Scientist: The target is beta-lactamase HcpC from an unclassified Pseudoalteromonas, possibly a single domain: MLEQNPELTPETQALIEKAQRGDADAQCNLGLMYINGQGVAQSDEKAVEYYHLAAEQGNALGQCNLGVMYKRGKGVAQSDEKAVKYYQLAAGQGNALGQCNLGVMYERGKGVAQSDESG

The starting design is a 76-residue minibinder: MSKKLSREELKELVEKAFEELLKILKDEELIDKAKKYAEKFREQVEKVPSDDDFLDVVEDALEFIQARLQRYALSQ

Where does it sit?

Colleague: On a mostly helical face, chiefly through its third helix. Binder Leu62 lies against target Cys100 and Asn101, and binder Leu74 against target Asn29 and Met33. Binder Asp56, Glu59 and Glu63 form salt bridges with the target's basic patch of Lys71, Arg72 and Arg108. All structures and outcomes here are computed predictions, not measurements.

Scientist: Each round alters the binder and is compared with the running best. How do arginine in place of Gln66 and glutamine in place of Ala73 look for binding?

Colleague: Promising: predicted binding improves, and both carry forward. In the third helix, position 66 keeps touching target Leu97 and trades a hydrogen bond to Asn65 for packing on Val68, despite approaching the like-charged Arg72. Gln73 grazes target Leu61 as well as Asn29. Longer side chains may cover more surface, but neither substitution can be credited separately.

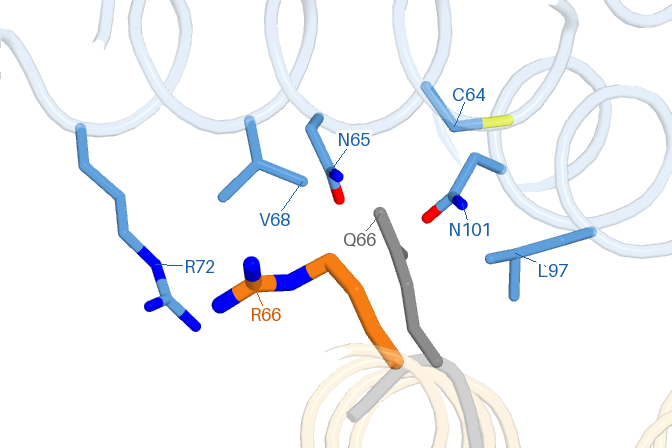
Arginine in place of Gln66 near target Asn65, Val68, Arg72 and Leu97, with the old side chain gray, the new orange and target residues blue. Dashes in these pictures mark polar contacts in a single prediction; the discussion ignores those that don't recur across predictions.

Scientist: Tell me whether tyrosine in place of Leu13, with valine in place of Arg66, affects binding.

Colleague: It seems to: predicted binding weakens sharply, with no reliable placement. Leu13, in the first helix, rested on target Gln99 and Cys100. Tyrosine might crowd them, while valine might fall short of Arg66's partners, target Val68 and Leu97.

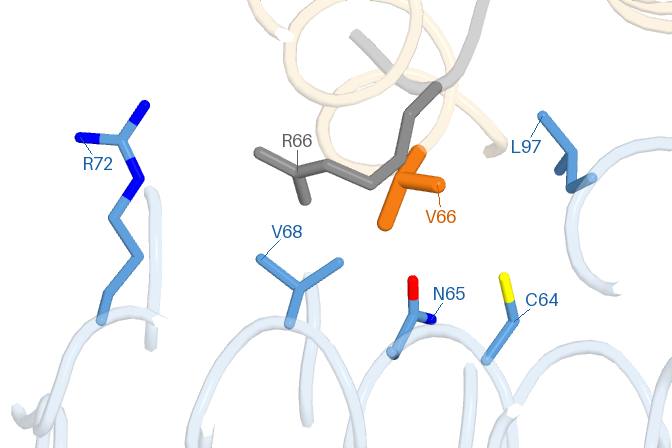
Valine in place of Arg66, with target Val68, Arg72 and Leu97.

Scientist: Is binding enhanced by glutamate in place of Lys3, valine in place of Leu13 and lysine in place of Glu20?

Colleague: No, it is predicted to be greatly diminished, and the pose becomes uncertain. Lys3, in the opening loop, lay against target Tyr106, and Glu20 only brushed target Ala96. Losing leucine's fit at 13 could matter again, but two charge reversals cloud that inference.

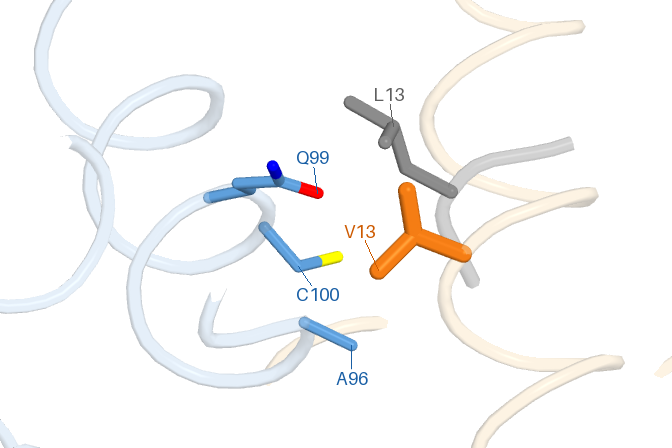
Valine in place of Leu13, with target Ala96, Gln99 and Cys100.

Scientist: Does phenylalanine in place of each of Leu5, Leu10 and Glu63 damage the interface?

Colleague: Yes, binding likely suffers. Phe5 trades a backbone hydrogen bond to target Glu107 for contact with Gly103. Position 10 goes from grazing target Cys100 to packing on it and on Gly103, Val104 and Glu107. Phe63 loses the salt bridge to target Arg72. The added packing apparently fails to offset the combined costs.

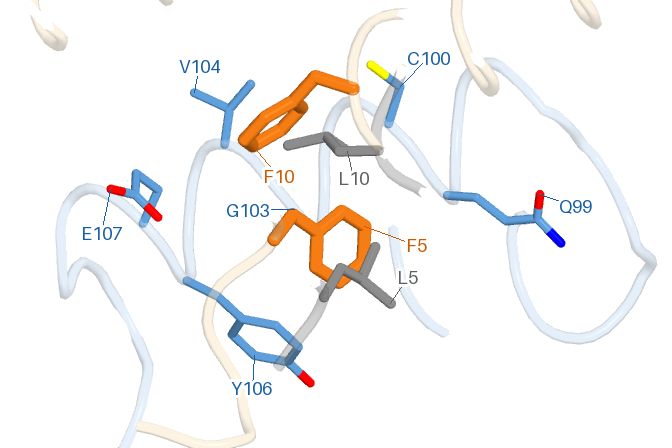
Phenylalanine in place of Leu10 and Leu5, with target Cys100, Gly103, Val104 and Glu107.

Scientist: Is threonine in place of Leu74 an improvement over the running best?

Colleague: No, it's a predicted step backward. Near the third helix's end, leucine covered target Leu32 and Met33, whereas threonine merely skims Asn29. That greasy patch seems to want leucine's reach and shape.

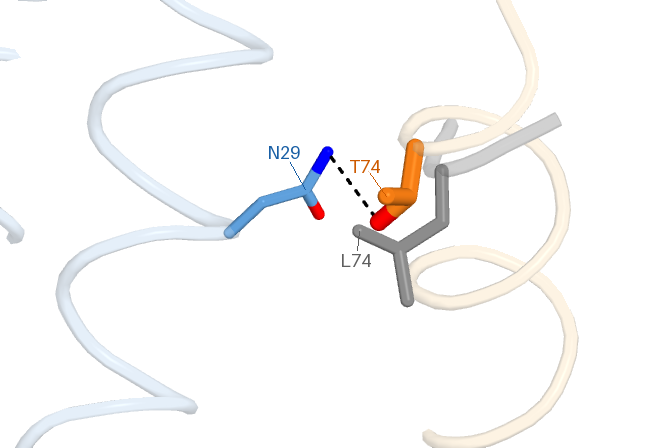
Threonine in place of Leu74 near target Asn29, with the old binder overlaid on the new pose.

Scientist: Evaluate phenylalanine in place of Leu62 with glutamate in place of Gln70: better binder, worse binder, or equivalent?

Colleague: A much worse binder in the prediction, with no dependable pose. Leu62 sat against target Leu97, Cys100 and Asn101, where a ring may not fit. Gln70 touched target Leu32 and hydrogen-bonded to Tyr51, and a charge there could be costly to bury. Either could be responsible.

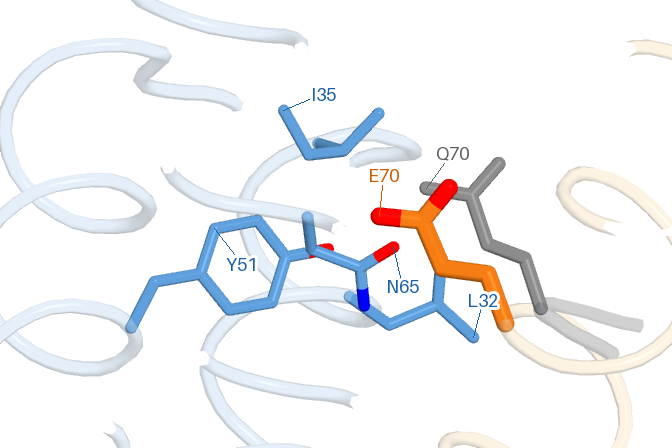
Glutamate in place of Gln70, overlaid on the earlier pose, with target Leu32, Tyr51 and Asn65.

Scientist: How does isoleucine in place of Arg68 look?

Colleague: Promising: modelled binding improves, and it joins the running best. Neither side chain at this third-helix position touches the target consistently, so the contacts don't explain the gain.

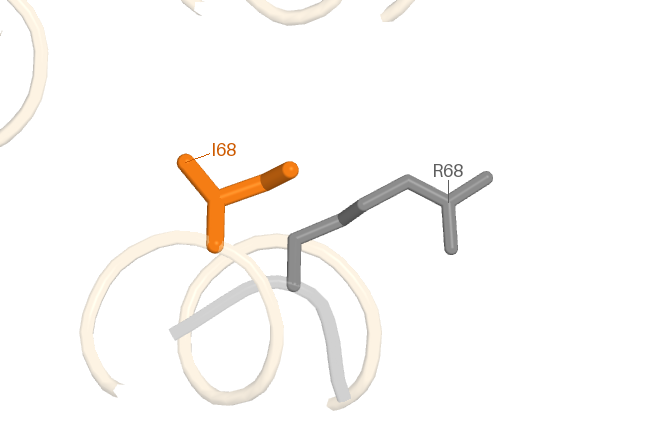
Isoleucine in place of Arg68, with no target residue close enough to draw.

Scientist: Tell me whether glycine in place of Lys3, phenylalanine in place of Leu5 and serine in place of Glu63 affect binding.

Colleague: They don't appear to in the prediction, so the running best stands. The loop gains backbone hydrogen bonds to target Glu107 from Gly3 and Lys4, while Phe5 keeps its own and settles against target Gly103 and Tyr106. Ser63 gives up the bridge to target Arg72. Gains and losses may cancel, or that bridge may be dispensable.

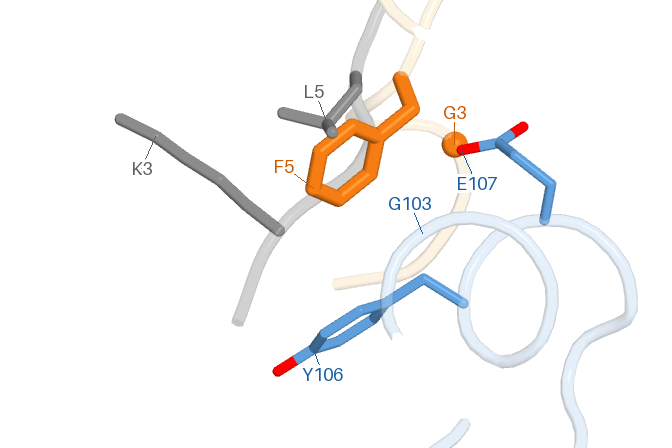
Phenylalanine in place of Leu5 and glycine in place of Lys3, with target Gly103, Tyr106 and Glu107.

Scientist: Is binding enhanced by alanine in place of Leu13, tyrosine in place of Leu62 and aspartate in place of Glu63?

Colleague: No, predicted binding falls steeply, and no convincing pose emerges. Alanine could vacate leucine's contact with target Gln99, tyrosine could crowd target Cys100 and Asn101, and aspartate shortens the reach toward target Arg72. Both rings tried at 62 accompany large losses, though neither is tested alone.

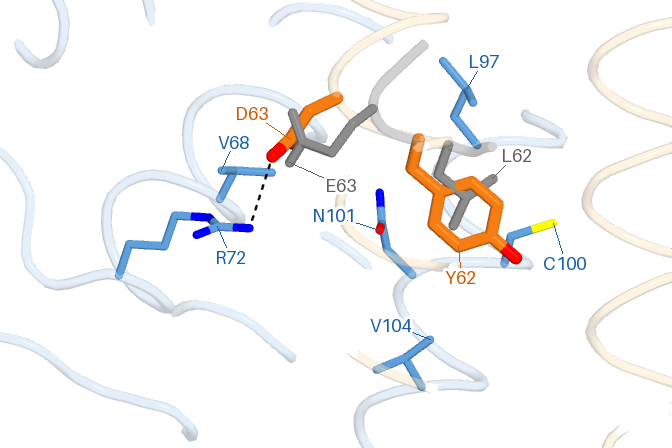
Tyrosine in place of Leu62 and aspartate in place of Glu63, with target Arg72, Leu97, Cys100 and Asn101.

Scientist: Would asparagine in place of Leu5 damage the interface?

Colleague: No, binding likely holds, and the running best is unchanged. The backbone hydrogen bond to target Glu107 disappears, while binder Leu10 picks up contact with target Cys100. This loop position seems forgiving.

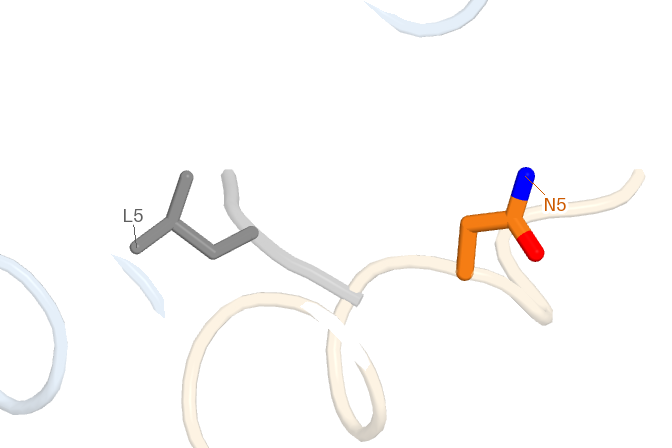
Asparagine in place of Leu5, with the old binder overlaid on the new pose and no target residue near enough to draw.

Scientist: Are glutamate in place of Leu5, methionine in place of Leu10 and isoleucine in place of Leu55 an improvement?

Colleague: No, a step backward is predicted. Glu5 loses its bond to target Glu107, although binder Ser6 gains one. Met10 extends beyond target Gly103 to Val104 and Glu107. Meanwhile Ile55 and binder Val58 both lose target Val104. Disturbed packing around that valine is a plausible cause, though it isn't isolated.

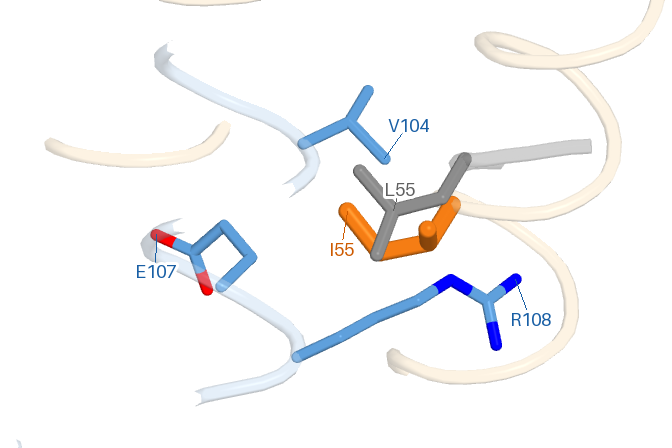
Isoleucine in place of Leu55, with target Val104, Glu107 and Arg108.

Scientist: Evaluate tryptophan in place of Ala17: better, worse, or equivalent?

Colleague: Far worse by prediction, with no trustworthy placement. Ala17, in the first helix, sits directly against target Ala96. Two alanines let helices approach closely, and a bulky indole probably forces them apart.

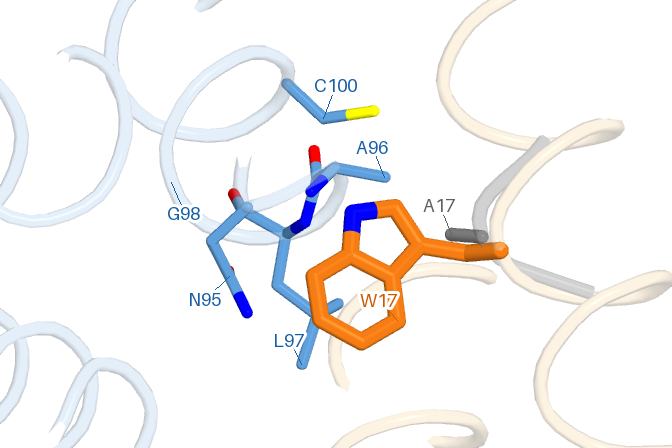
Tryptophan in place of Ala17, overlaid on the earlier pose, with target Ala96, Leu97 and Cys100.

Scientist: How do lysine in place of Leu10 and isoleucine in place of Leu74 look?

Colleague: Very poor; predicted binding deteriorates badly and the pose is unresolved. Lysine puts a charge where leucine met target Gly103. Isoleucine, like threonine, branches near the backbone and may miss leucine's fit on target Asn29, Leu32 and Met33. Their shares can't be separated.

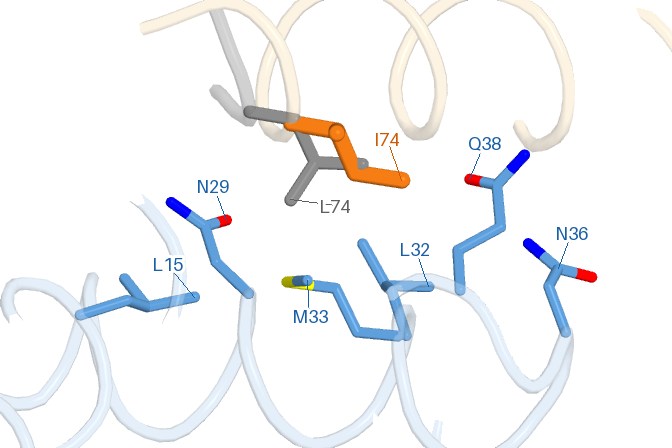
Isoleucine in place of Leu74, with target Asn29, Leu32 and Met33.

Scientist: Tell me whether asparagine in place of Gln70 affects binding.

Colleague: It seems to: predicted binding improves greatly, making this the running best. Glutamine was by now packing only on target Leu32. Asparagine keeps that, adds target Leu61 and hydrogen-bonds to target Asn65. One carbon shorter, it probably positions its neutral amide better while letting the helix sit snugly.

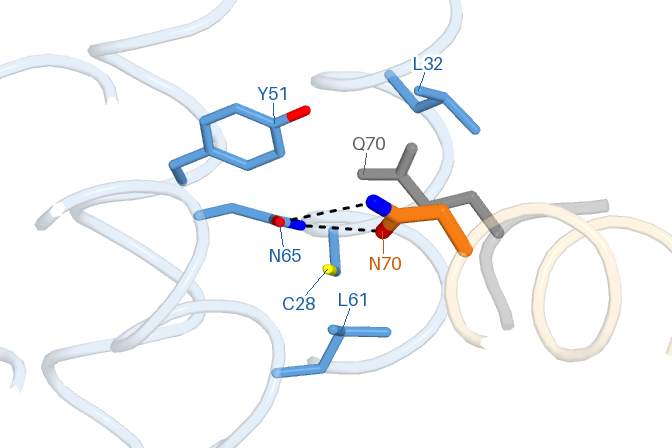
Asparagine in place of Gln70, with target Leu32, Leu61 and Asn65.

Scientist: Is binding enhanced by serine in place of Lys16?

Colleague: No, it is essentially unaltered in the model, so lysine stays. Serine drops lysine's contact with target Ala96, suggesting that this first-helix contact contributes little.

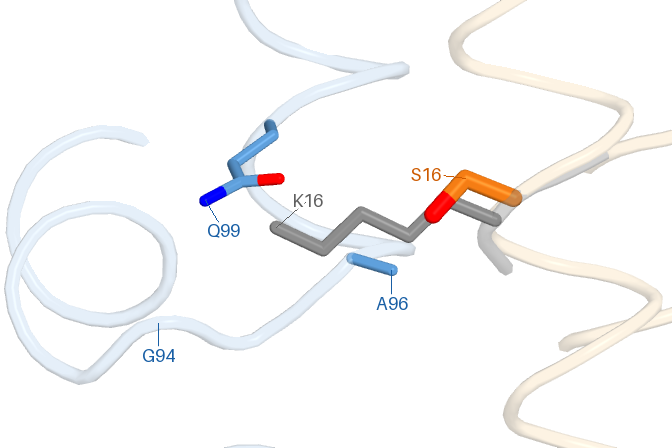
Serine in place of Lys16, with target Gly94, Ala96 and Gln99.

Scientist: Would glutamate in place of Leu30, leucine in place of Asp51 and glutamate in place of Asp52 damage the interface?

Colleague: No, they likely benefit binding, and all are kept. Position 30, in the second helix, stays off the interface. Early in the third helix, Leu51 newly brushes target Glu107, and position 52 still just grazes target Arg108. Binder Met1 gains a backbone hydrogen bond to target Tyr106. Removing an acid near Glu107 might help, but these small changes don't settle the cause.

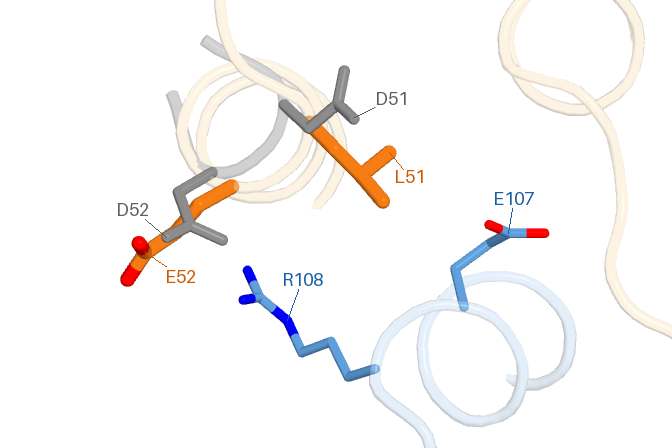
Glutamate in place of Asp52 and leucine in place of Asp51, with target Glu107 and Arg108.

Scientist: Which design comes out best overall?

Colleague: That one, with a confidently modelled interface and predicted binding far better than at the start. It carries Glu30, Leu51, Glu52, Arg66, Ile68, Asn70 and Gln73: MSKKLSREELKELVEKAFEELLKILKDEEEIDKAKKYAEKFREQVEKVPSLEDFLDVVEDALEFIRAILNRYQLSQ

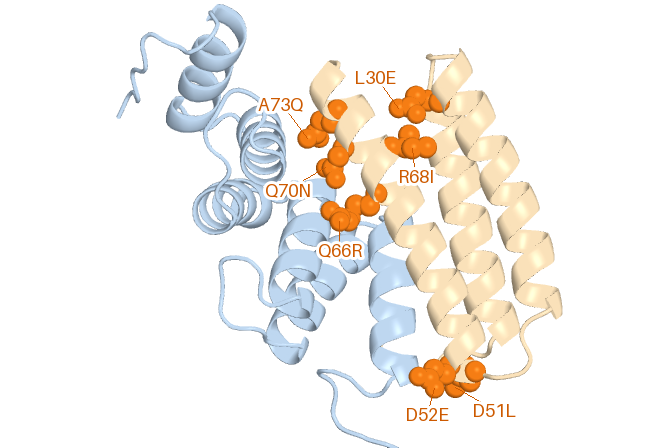
The final complex, with the target pale blue, the binder pale orange and side chains that differ from the start as orange spheres.

Scientist: So what does this target want from a binder?

Colleague: The predictions favor a closely fitted third helix. The clearest preference is a short, neutral amide at binder position 70, bonding to target Asn65 beside Leu32 and Leu61. Leucine suits 74, over target Leu32 and Met33. In the final model, binder Arg66 lies along target Val68 and Leu97 and bonds to Asn65, while binder Gln73 bonds to target Asn29.

Binder Asp56 and Glu59 supply acids for target Arg108 and Lys71, though neither is varied; Glu63's bridge to target Arg72 looks more negotiable. Leucines at binder 10, 13, 55 and 62 appear worth keeping against the target's Leu97 to Arg108 stretch, on evidence from combined substitutions only. Binder positions 5 and 16 allow some freedom.

The predictions argue against bulk at 17, opposite target Ala96, and threonine at 74. More tentatively, they disfavor rings at 62, isoleucine at 74, and a charge at 10 or 70.